Mutations in an antibody Fv that faces a DUF1993 domain-containing protein

Which surface does the binder cover? It is a mostly helical face of a DUF1993 domain-containing protein from Chitinibacteraceae, rich in polar and charged side chains, with a few small hydrophobic ones between them.

Target sequence: MFDYYQLTVPVYNRALNQLAHLLDKAAEFAAHKKISDETMLGLRLAPDMFNLTKQVQIVCDNAKYCVARLSGVTAPVHEDDEKTFADLQRRIVATQEFIESLSEHDFKDAAGKTITLSFLPDHPMSADFYLLSFVQPNFYFHLTTAYAILRSNGVDIGKQDYMGQV

Starting antibody, heavy and light variable domains: VH: EVQLVESGGGLVQPGGSLRLSCAASGFDFGQYNMNWVRQAPGKGLEWVGFIRNLQSGETTEYSTSVKGRFTISRDNSKNTLYLQMNSLRAEDTAVYYCARSSHLTSHAFWGQGTLVTVSS VL: DIQMTQSPSSLSASVGDRVTITCRASSSVSSVHWYQQKPGKAPKLLIYDTSYLRSGVPSRFSGSGSGTDYTLTISSLQPEDFATYYCQQFSSNRYTFGQGTKLEIK

Backbone model:
């Protein structure tokens, strides 16, 4: 039996703290180089990939909706309207506020849930498959992509900034 | 769930010393700036000081009212925040709270507080 | 150090009233946080970064302001809103609370 709380809330919260740290380093780099927030937030790893703003939004949404779906608690709506690093930081805090409001009790029925995403209506998933094979890989894909956008553009970050201290 | 529990409060004479502890659980303690905030009986909130997270070097800042007399420390292996209070004065009488800072500087999580009474 | 002055220091109001509490900083700050405290309890964060509600805080609470002048508004008081309210700022590596505003039943 998985501990769905321990595999989500503290794990996502730790990773979101590192995303906030990466964005602080990016803002410092941008200020030093006199690069606008608009330019930095618009950076992308490839022309057909989402920009930094969208990567951060997706990271936050994966954490938020993962805990909402596994607990049954209704998630708050966050508008996709960020224009500054400060706006992105506010999304991270709002996401952390929601996921940290849940307790272990809220996940007591998680193992029995079937998750069906509105954009994939013909693909029901067991809770364990959803967690381990869908939402966690997707969360880290977008978090790593946000890291890679910043690193490839010269922000002074490395693996420890991504992982945090262990 | 995030929990903060203060302990170590009590009665102490002026000029004495006391050490407070705050036991943290439910979060990665070393990633957060941690604060002490006090409230004298019937009075408002007063920030005492904080200690930065591990990534920021665990440096400390203090209010002018306590600087030089109080020392904040942390033991991340024990998930514990400390306040060493020396040269205590009557005006240090208060309930002492620990609180966790967010990266937008707000305090969303507080302990229940521990009472320190400085009296003869 | 930046001083935070709240107005009024206390007020009496009735259930259903609209209430505004102000917080003035002695020099410009970037944002203010608002806390509610009931007797014998720890403070509770209501609003962070001037205008953002903490998860679970009712929408009747709102915050606004910039520079030196910040406000907390309760649009329609409820019985559970009678408490003491504090503003807080962080600048120059130091936090400062306002002196508090006690909201009482009329």
């Amino acid at each position: 039996m998985f501990d769905y709380y321990q595999l989500t809330v503290p794990v996502y919260n730790r990773a979101l703290n590192q995303l906030a740290h990466l964005l602080d380093k990016a803002a410092e780099f941008a200020a030093h180089k006199k690069i606008s927030d608009e330019t930095m937030l618009g950076l992308r790893l490839a022309p057909d990939m989402f920009n930094l703003t969208k990567q951060v939004q997706i990271v936050c949404d994966n954490a938020k909706y993962c805990v909402a779906r596994l607990s049954g608690v209704t998630a708050p709506v966050h508008e996709d309207d960020e224009k500054t690093f400060a706006d992105l930081q506010r999304r991270i805090v709002a996401t952390q506020e929601f996921i940290e409001s849940l307790s272990e009790h809220d996940f007591k029925d998680a193992a029995g849930k079937t998750i069906t995403l509105s954009f994939l209506p013909d693909h029901p998933m067991s809770a364990d498959f959803y967690l381990l094979s869908f939402v966690q890989p997707n969360f880290y894909f977008h978090l790593t992509t946000a890291y890679a956008i910043l690193r490839s553009n010269g922000v002074d970050i490395g693996k420890q900034d991504y992982m945090g201290q262990v | 769930e995030v929990q903060l529990v203060e302990s170590g409060g009590g009665l102490v004479q002026p000029g004495g010393s006391l050490r407070l502890s705050c036991a943290a659980s439910g979060f990665d303690f070393g990633q957060y700036n941690m604060n002490w905030v006090r409230q004298a009986p019937g009075k408002g909130l007063e920030w005492v000081g904080f200690i930065r997270n591990l990534q920021s070097g665990e440096t400390t800042e203090y209010s002018t009212s306590v600087k030089g007399r109080f020392t904040i420390s942390r033991d991340n292996s024990k998930n514990t925040l400390y306040l060493q209070m020396n040269s205590l004065r009557a005006e240090d009488t208060a309930v002492y709270y620990c609180a966790r800072s967010s990266h937008l500087t707000s305090h969303a999580f507080w302990g229940q507080g521990t009472l320190v009474t400085v009296s003869s | 150090d930046i001083q935070m002055t709240q107005s009024p220091s206390s007020l009496s109001a009735s259930v259903g009233d609209r209430v505004t509490i102000t917080c003035r900083a002695s020099s410009s700050v970037s944002s203010v946080h608002w806390y509610q405290q009931k007797p014998g309890k720890a403070p509770k964060l209501l609003i962070y970064d001037t205008s953002y509600l903490r998860s679970g805080v009712p929408s009747r609470f709102s915050g606004s302001g910039s520079g030196t002048d910040y406000t907390l508004t309760i649009s329609s008081l409820q019985p559970e809103d009678f408490a003491t309210y504090y503003c807080q700022q962080f600048s120059s590596n130091r936090y400062t609370f306002g002196q508090g505003t006690k909201l009482e039943i009329k």

Residues are numbered sequentially along each chain as shown, not by an antibody numbering scheme.

How does the starting antibody sit there? Heavy-chain D28, Q31 and Y32 face target R14, N17 and their neighbors. Heavy-chain R100, H103 and L104 meet a second helical stretch that includes target Q89, V93 and E100. Light-chain Y48, D49, Y52 and S55 lie over target R90, V93 and E97. Heavy-chain L54 and Q55 reach target Q165 and H21.

How far can these answers be trusted? All structures and binding effects here are computed; nobody has made or tested any of these antibodies. Each variant is compared with the parent sequence, meaning the best design so far.

1. What if heavy-chain Q31→D and light-chain R54→Q are made together? Q31, in CDR-H1, packs against target R14 and N17 and hydrogen-bonds to N17 and Q18. R54, in CDR-L2, makes only slight contact with target E97.
Prediction: a large loss, so the parent sequence stays unchanged. The variant's pose is too uncertain for new contacts to be read. One likely factor is that D31 is shorter than Q31 and lacks its neutral amide, but the two mutations cannot be separated.

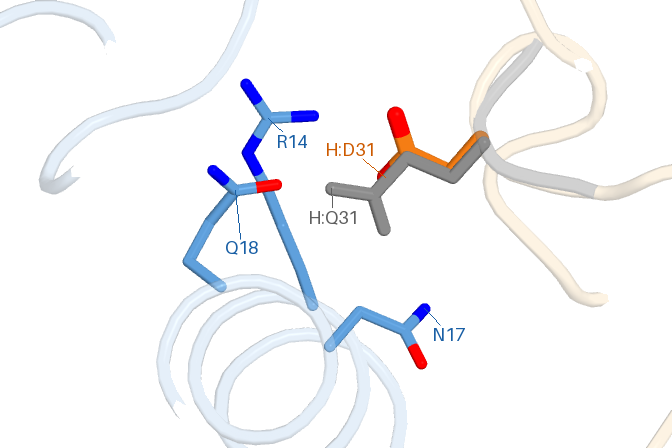
Heavy-chain Q31→D laid onto the parent pose, near target R14, N17 and Q18, with the old side chain gray, the new one orange and the target blue. Only one of the repeated predictions is pictured each time, with dashes for its possible hydrogen bonds; the text goes by what most predictions agree on, which may be fewer bonds.

2. What does light-chain R54→L do alone? R54 sits at the edge of the interface, where it lightly touches target E97.
Prediction: the variant is inferior by the score, a plain loss, and R54 is kept. No reliable contacts can be assigned to L54. Leucine has no charge to offer acidic E97, which probably contributes.

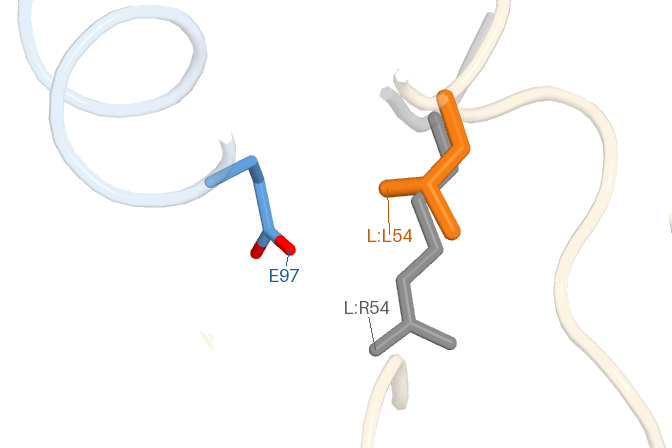
Light-chain R54→L beside target E97.

3. Can heavy-chain F27→I and R100→Y be combined? F27, in CDR-H1, only grazes target E100, while R100, in CDR-H3, forms a salt bridge with that same residue.
Prediction: the pair is expected to destabilize the complex strongly, and neither mutation is carried forward. The model gives no dependable placement for I27 or Y100. Losing the positive charge opposite E100 is a plausible cause, though the share due to F27→I is unknown.

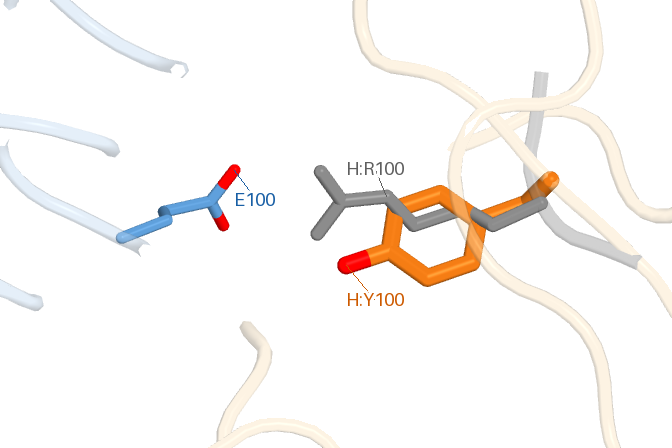
Heavy-chain R100→Y laid onto the parent pose, near target E100.

4. What follows from heavy-chain D28→T? D28, in CDR-H1, forms a salt bridge with target R14.
Prediction: a plain gain, and T28 joins the parent sequence. T28 packs against R14 without the salt bridge, while the side chain of neighboring heavy-chain Q31 gains a hydrogen bond to the backbone of R14. That new bond may help offset the lost charge pair, but the contacts do not fully explain the improvement.

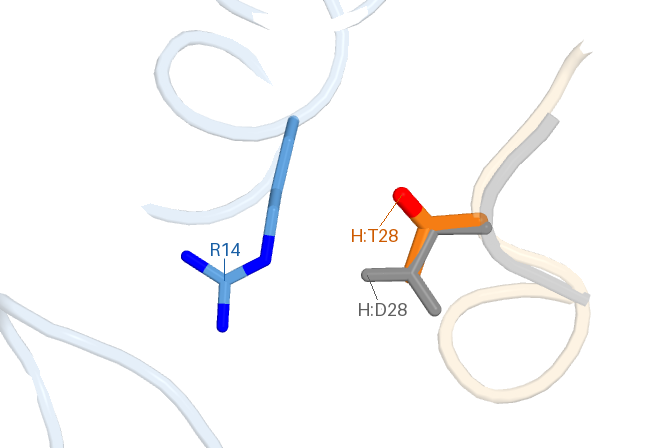
Heavy-chain D28→T beside target R14.

5. Would leucine serve at heavy-chain H103, as H103→L? In CDR-H3, H103 packs among target A20, Q89, I92 and V93, and hydrogen-bonds to Q89.
Prediction: the effect is strongly negative, and H103 remains. L103 has no contacts that can be trusted. Leucine could suit the hydrophobic neighbors but cannot hydrogen-bond through its side chain, so the lost polar contact is a likely reason.

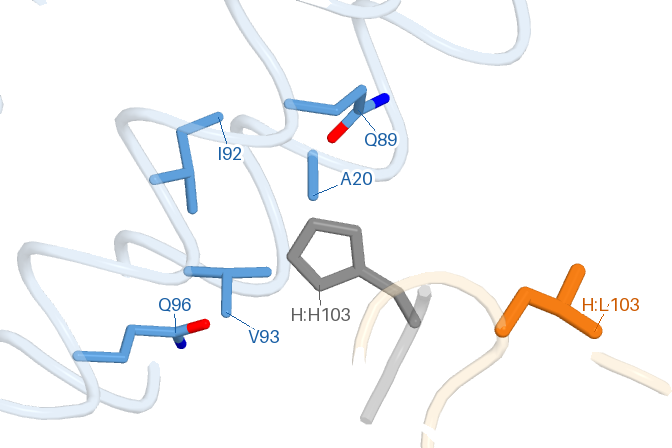
Heavy-chain H103→L laid onto the parent pose, among target A20, Q89, I92, V93 and Q96.

6. What if two arginines enter CDR-H3, as heavy-chain S102→R and H103→R? S102 has no steady contact with the target; H103 has the packing and the Q89 hydrogen bond just described.
Prediction: a loss of plain size, so both original residues stay. R102 packs against target E97 and forms salt bridges with E97 and E100. R103 packs against A20 and pairs with D24, and light-chain Y48 newly packs against E97. These added contacts do not explain a loss. Perhaps they fail to repay what H103 gave up, since E97 and E100 already have arginine partners in the parent sequence.

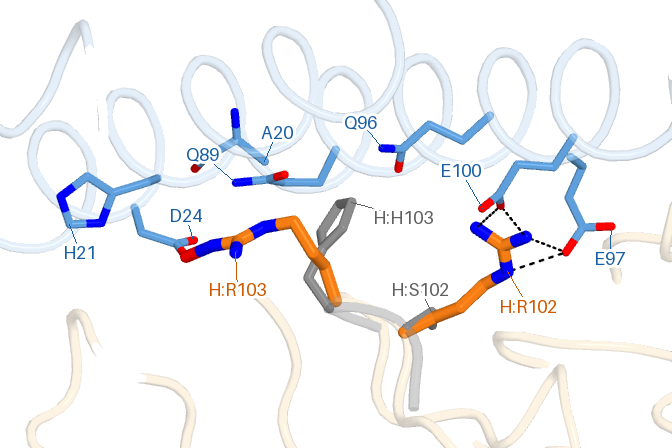
Heavy-chain S102→R and H103→R near target A20, H21, D24, Q89, Q96, E97 and E100.

7. How does heavy-chain Q55→S fare alongside R100→Y? Q55, in CDR-H2, packs against target H21, and R100 holds its salt bridge with target E100.
Prediction: the variant is far inferior by the score and is set aside. Neither new residue has a pose firm enough to interpret. Tyrosine again removes the charge facing E100, and serine is shorter than glutamine; either change could matter, and this pair does not say which dominates.

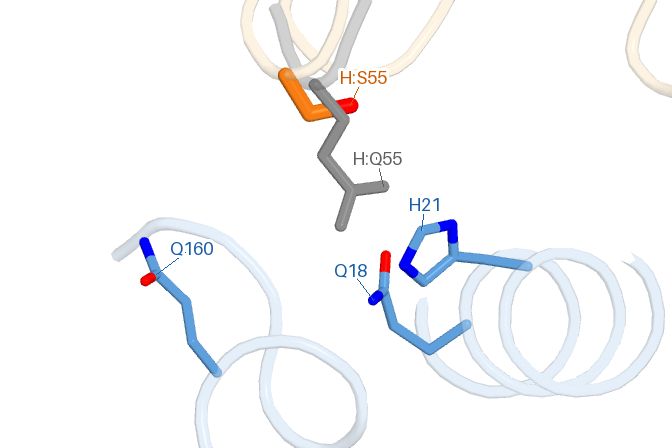
Heavy-chain Q55→S laid onto the parent pose, near target Q18, H21 and Q160.

8. Can histidine replace tyrosine in light-chain Y52→H? Y52, in CDR-L2, packs against target R90 and hydrogen-bonds to it.
Prediction: the mutation is expected to destabilize the complex to a plain degree, so Y52 stays. H52 still packs against R90, but the hydrogen bond is gone. That loss, together with a smaller ring, fits the result.

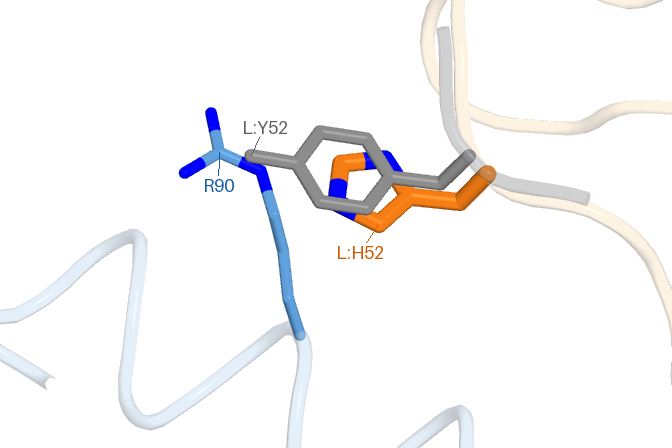
Light-chain Y52→H beside target R90.

9. What if the surroundings of target R90 are changed twice, by light-chain D49→N and Y52→E? D49 forms a salt bridge with R90, and Y52 adds packing and a hydrogen bond.
Prediction: a large loss, with nothing carried forward. The new contacts are unresolved. The variant removes one acid and introduces another, so net charge alone does not account for the result; losing the aromatic ring at position 52 may contribute.

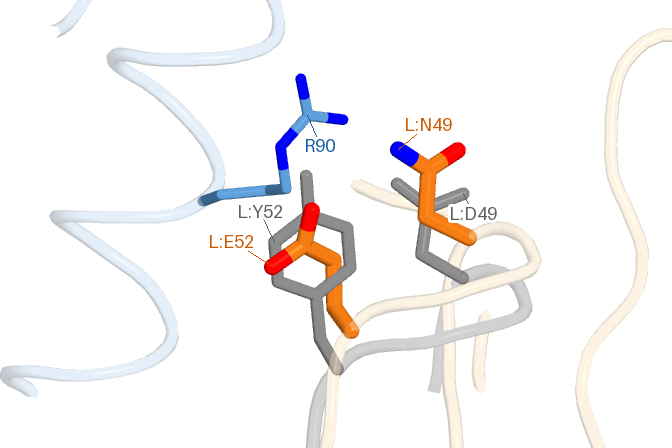
Light-chain D49→N and Y52→E near target R90.

10. What does heavy-chain S102→R do without a change at H103? S102 is small and makes no steady contact with the target.
Prediction: the effect is strongly negative, and S102 is retained. R102 cannot be placed with confidence. A long, charged side chain may disturb a spot that serine leaves undisturbed. The loss is larger than when H103→R came with it, which hints that the second arginine partly compensates.

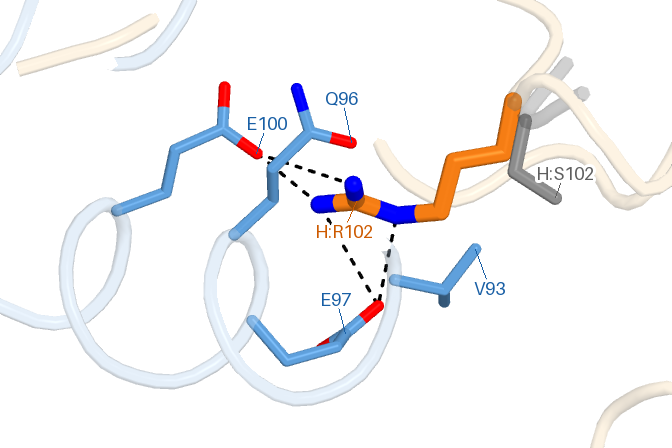
Heavy-chain S102→R near target V93, Q96, E97 and E100.

11. Does heavy-chain G30→D matter? G30, in CDR-H1, has no steady contact with the target.
Prediction: essentially no change, and the parent sequence keeps G30. D30 makes no steady contact either, which agrees with the neutral result.

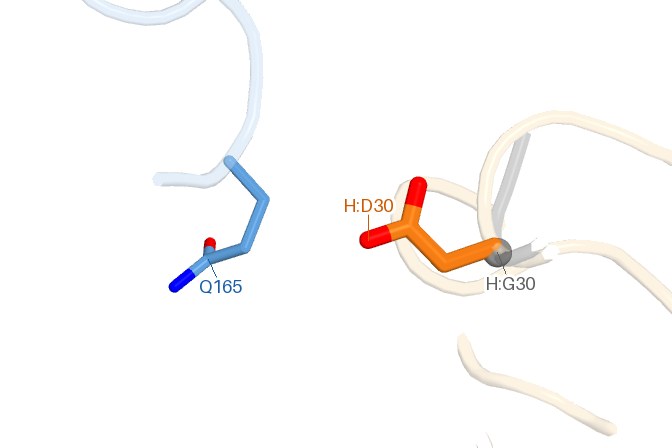
Heavy-chain G30→D, with target Q165 drawn.

12. What is the hydroxyl of heavy-chain Y32 worth, as tested by Y32→F? Y32, in CDR-H1, hydrogen-bonds to target N13 and N17.
Prediction: a plain loss, so Y32 stays. F32 packs against N17 but makes no hydrogen bond, and light-chain S55 also loses its packing against target E97. Phenylalanine keeps the ring and lacks only the hydroxyl, so the missing hydrogen bonds are the likely reason.

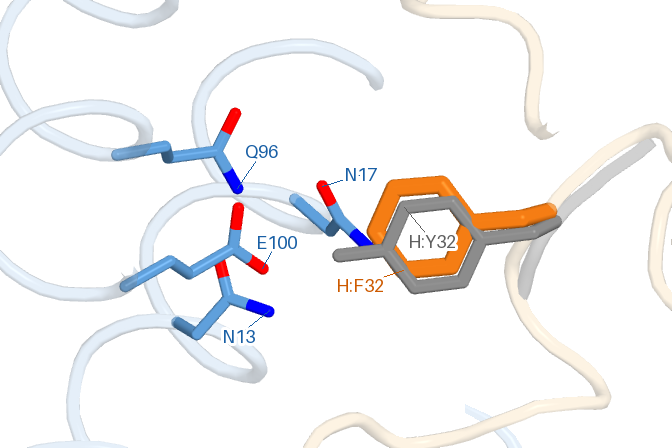
Heavy-chain Y32→F near target N13, N17, Q96 and E100.

13. What if light-chain R54→K accompanies heavy-chain Y32→F? Y32 still hydrogen-bonds to target N13 and N17. In the current parent sequence, R54 packs against target E97 and forms a salt bridge with it.
Prediction: the double variant is far inferior by the score, and both mutations are dropped. F32 packs against N17, K54 packs against E97 without the salt bridge, and light-chain S55 again loses its E97 contact. Because the loss exceeds that of Y32→F alone, lysine at position 54 probably adds to the harm.

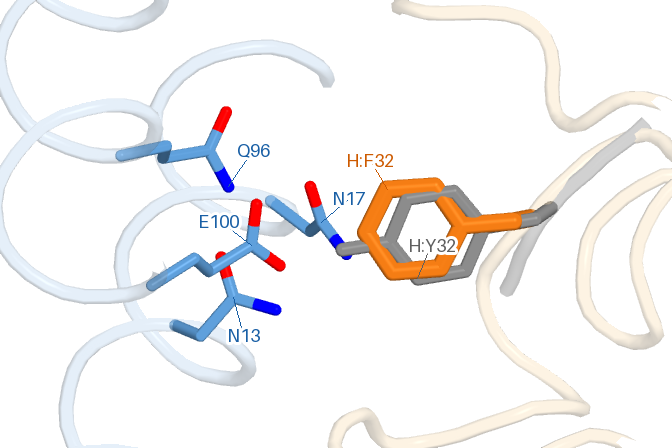
Heavy-chain Y32→F, from the variant that also carries light-chain R54→K, near target N13, N17, Q96 and E100.

14. Can heavy-chain Q31→K and light-chain Y52→E work together? Q31 packs against target R14 and N17 and hydrogen-bonds to N17, Q18 and the backbone of R14. Y52 packs against and hydrogen-bonds to target R90.
Prediction: the complex is expected to be strongly destabilized, and the parent sequence is unchanged. No new contacts are clear enough to describe. K31 would bring a positive charge close to R14, a plausible problem, but Y52→E may be equally to blame.

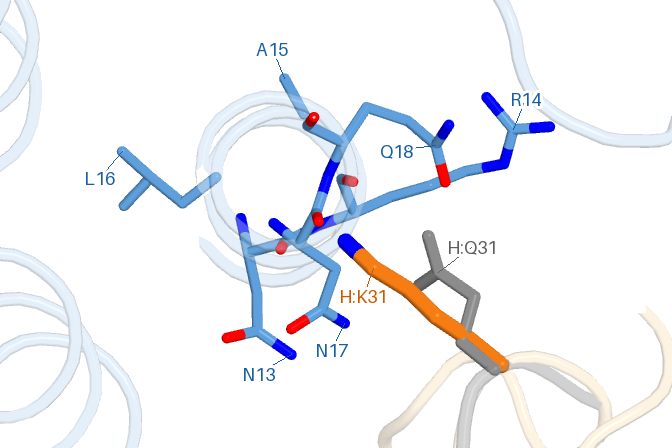
Heavy-chain Q31→K laid onto the parent pose, near target N13, R14, A15, L16, N17 and Q18.

15. Does light-chain R54→L behave differently now that heavy-chain T28 is present? Here R54 has both packing and a salt bridge with target E97, more than in the starting antibody.
Prediction: a large loss, heavier than before, and R54 is kept. L54 has no reliable placement. Leucine cannot replace the charge pairing with E97, and there is now more of that pairing to lose.

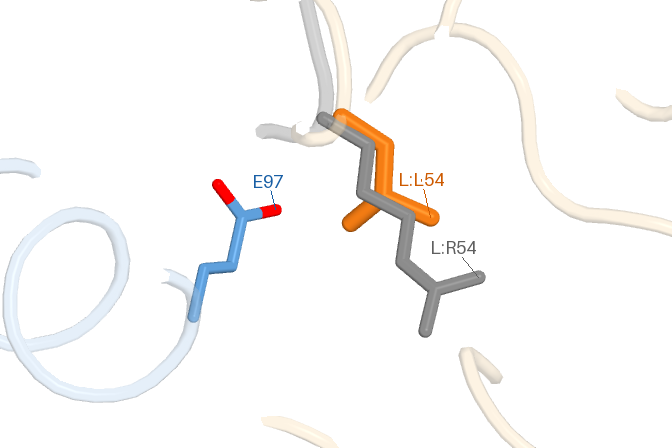
Light-chain R54→L beside target E97, in the parent sequence carrying heavy-chain T28.

16. What if heavy-chain L54→T is paired with light-chain Y48→W? L54, in CDR-H2, packs against target Q165. Y48, a framework residue, packs against target V93.
Prediction: a large gain, and both mutations enter the parent sequence. T54 hardly contacts Q165, whereas W48 packs against R90, V93 and A94. The side chain of heavy-chain E1 also gains a hydrogen bond to the backbone of target E104. The larger aromatic surface of tryptophan is a likely contributor, but the variant does not isolate it from L54→T.

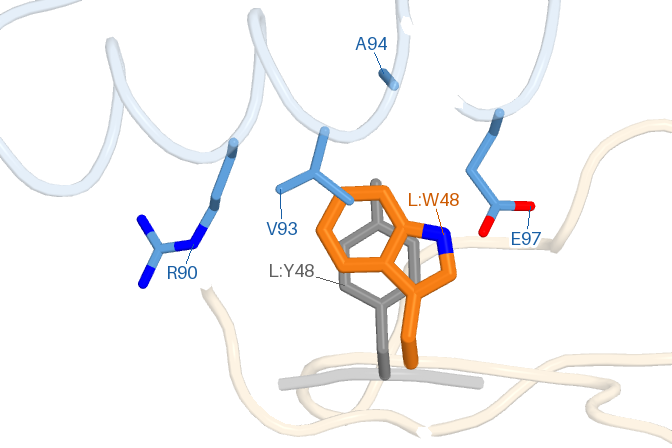
Light-chain Y48→W near target R90, V93, A94 and E97.

The best design overall is this last variant, with heavy-chain D28→T and L54→T and light-chain Y48→W. It is predicted to improve greatly on the starting antibody.

Final antibody, heavy and light variable domains: VH: EVQLVESGGGLVQPGGSLRLSCAASGFTFGQYNMNWVRQAPGKGLEWVGFIRNTQSGETTEYSTSVKGRFTISRDNSKNTLYLQMNSLRAEDTAVYYCARSSHLTSHAFWGQGTLVTVSS VL: DIQMTQSPSSLSASVGDRVTITCRASSSVSSVHWYQQKPGKAPKLLIWDTSYLRSGVPSRFSGSGSGTDYTLTISSLQPEDFATYYCQQFSSNRYTFGQGTKLEIK

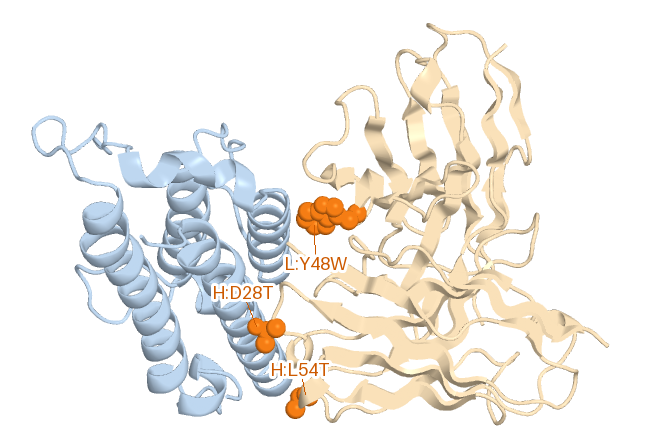
The whole final complex, with the target pale blue, the binder pale orange and the side chains that differ from the start shown as orange spheres.

What does this target want from a binder? Around target N13, R14 and N17, the predictions favor neutral, hydrogen-bonding side chains. Heavy-chain Y32 needs its hydroxyl, and T28 is preferred to aspartate despite the lost salt bridge. Q31 looks valuable: aspartate and lysine both accompany large losses, though each was tried with a second mutation.

Near the target's acids, the predictions favor well-placed arginines. Light-chain R54 suits E97; leucine is unfavorable there, and lysine appears to be a weak substitute. Heavy-chain R100 suits E100, although its replacement by tyrosine was only seen in pairs. More arginine is not automatically better, as S102→R shows: that position favors a small residue.

Over target R90 and V93, the predictions favor aromatic surface with an acid nearby. Light-chain Y52 outperforms histidine, and W48 looks promising, with its credit shared with heavy-chain T54. Keeping D49 opposite R90 is sensible, but its separate value is untested. Heavy-chain H103 is best left as histidine, since leucine is strongly unfavorable and arginine was tried only beside S102→R.

What should be avoided? The predictions disfavor removing a polar or charged partner without replacing its contact, and adding a charge merely because an opposite one is near.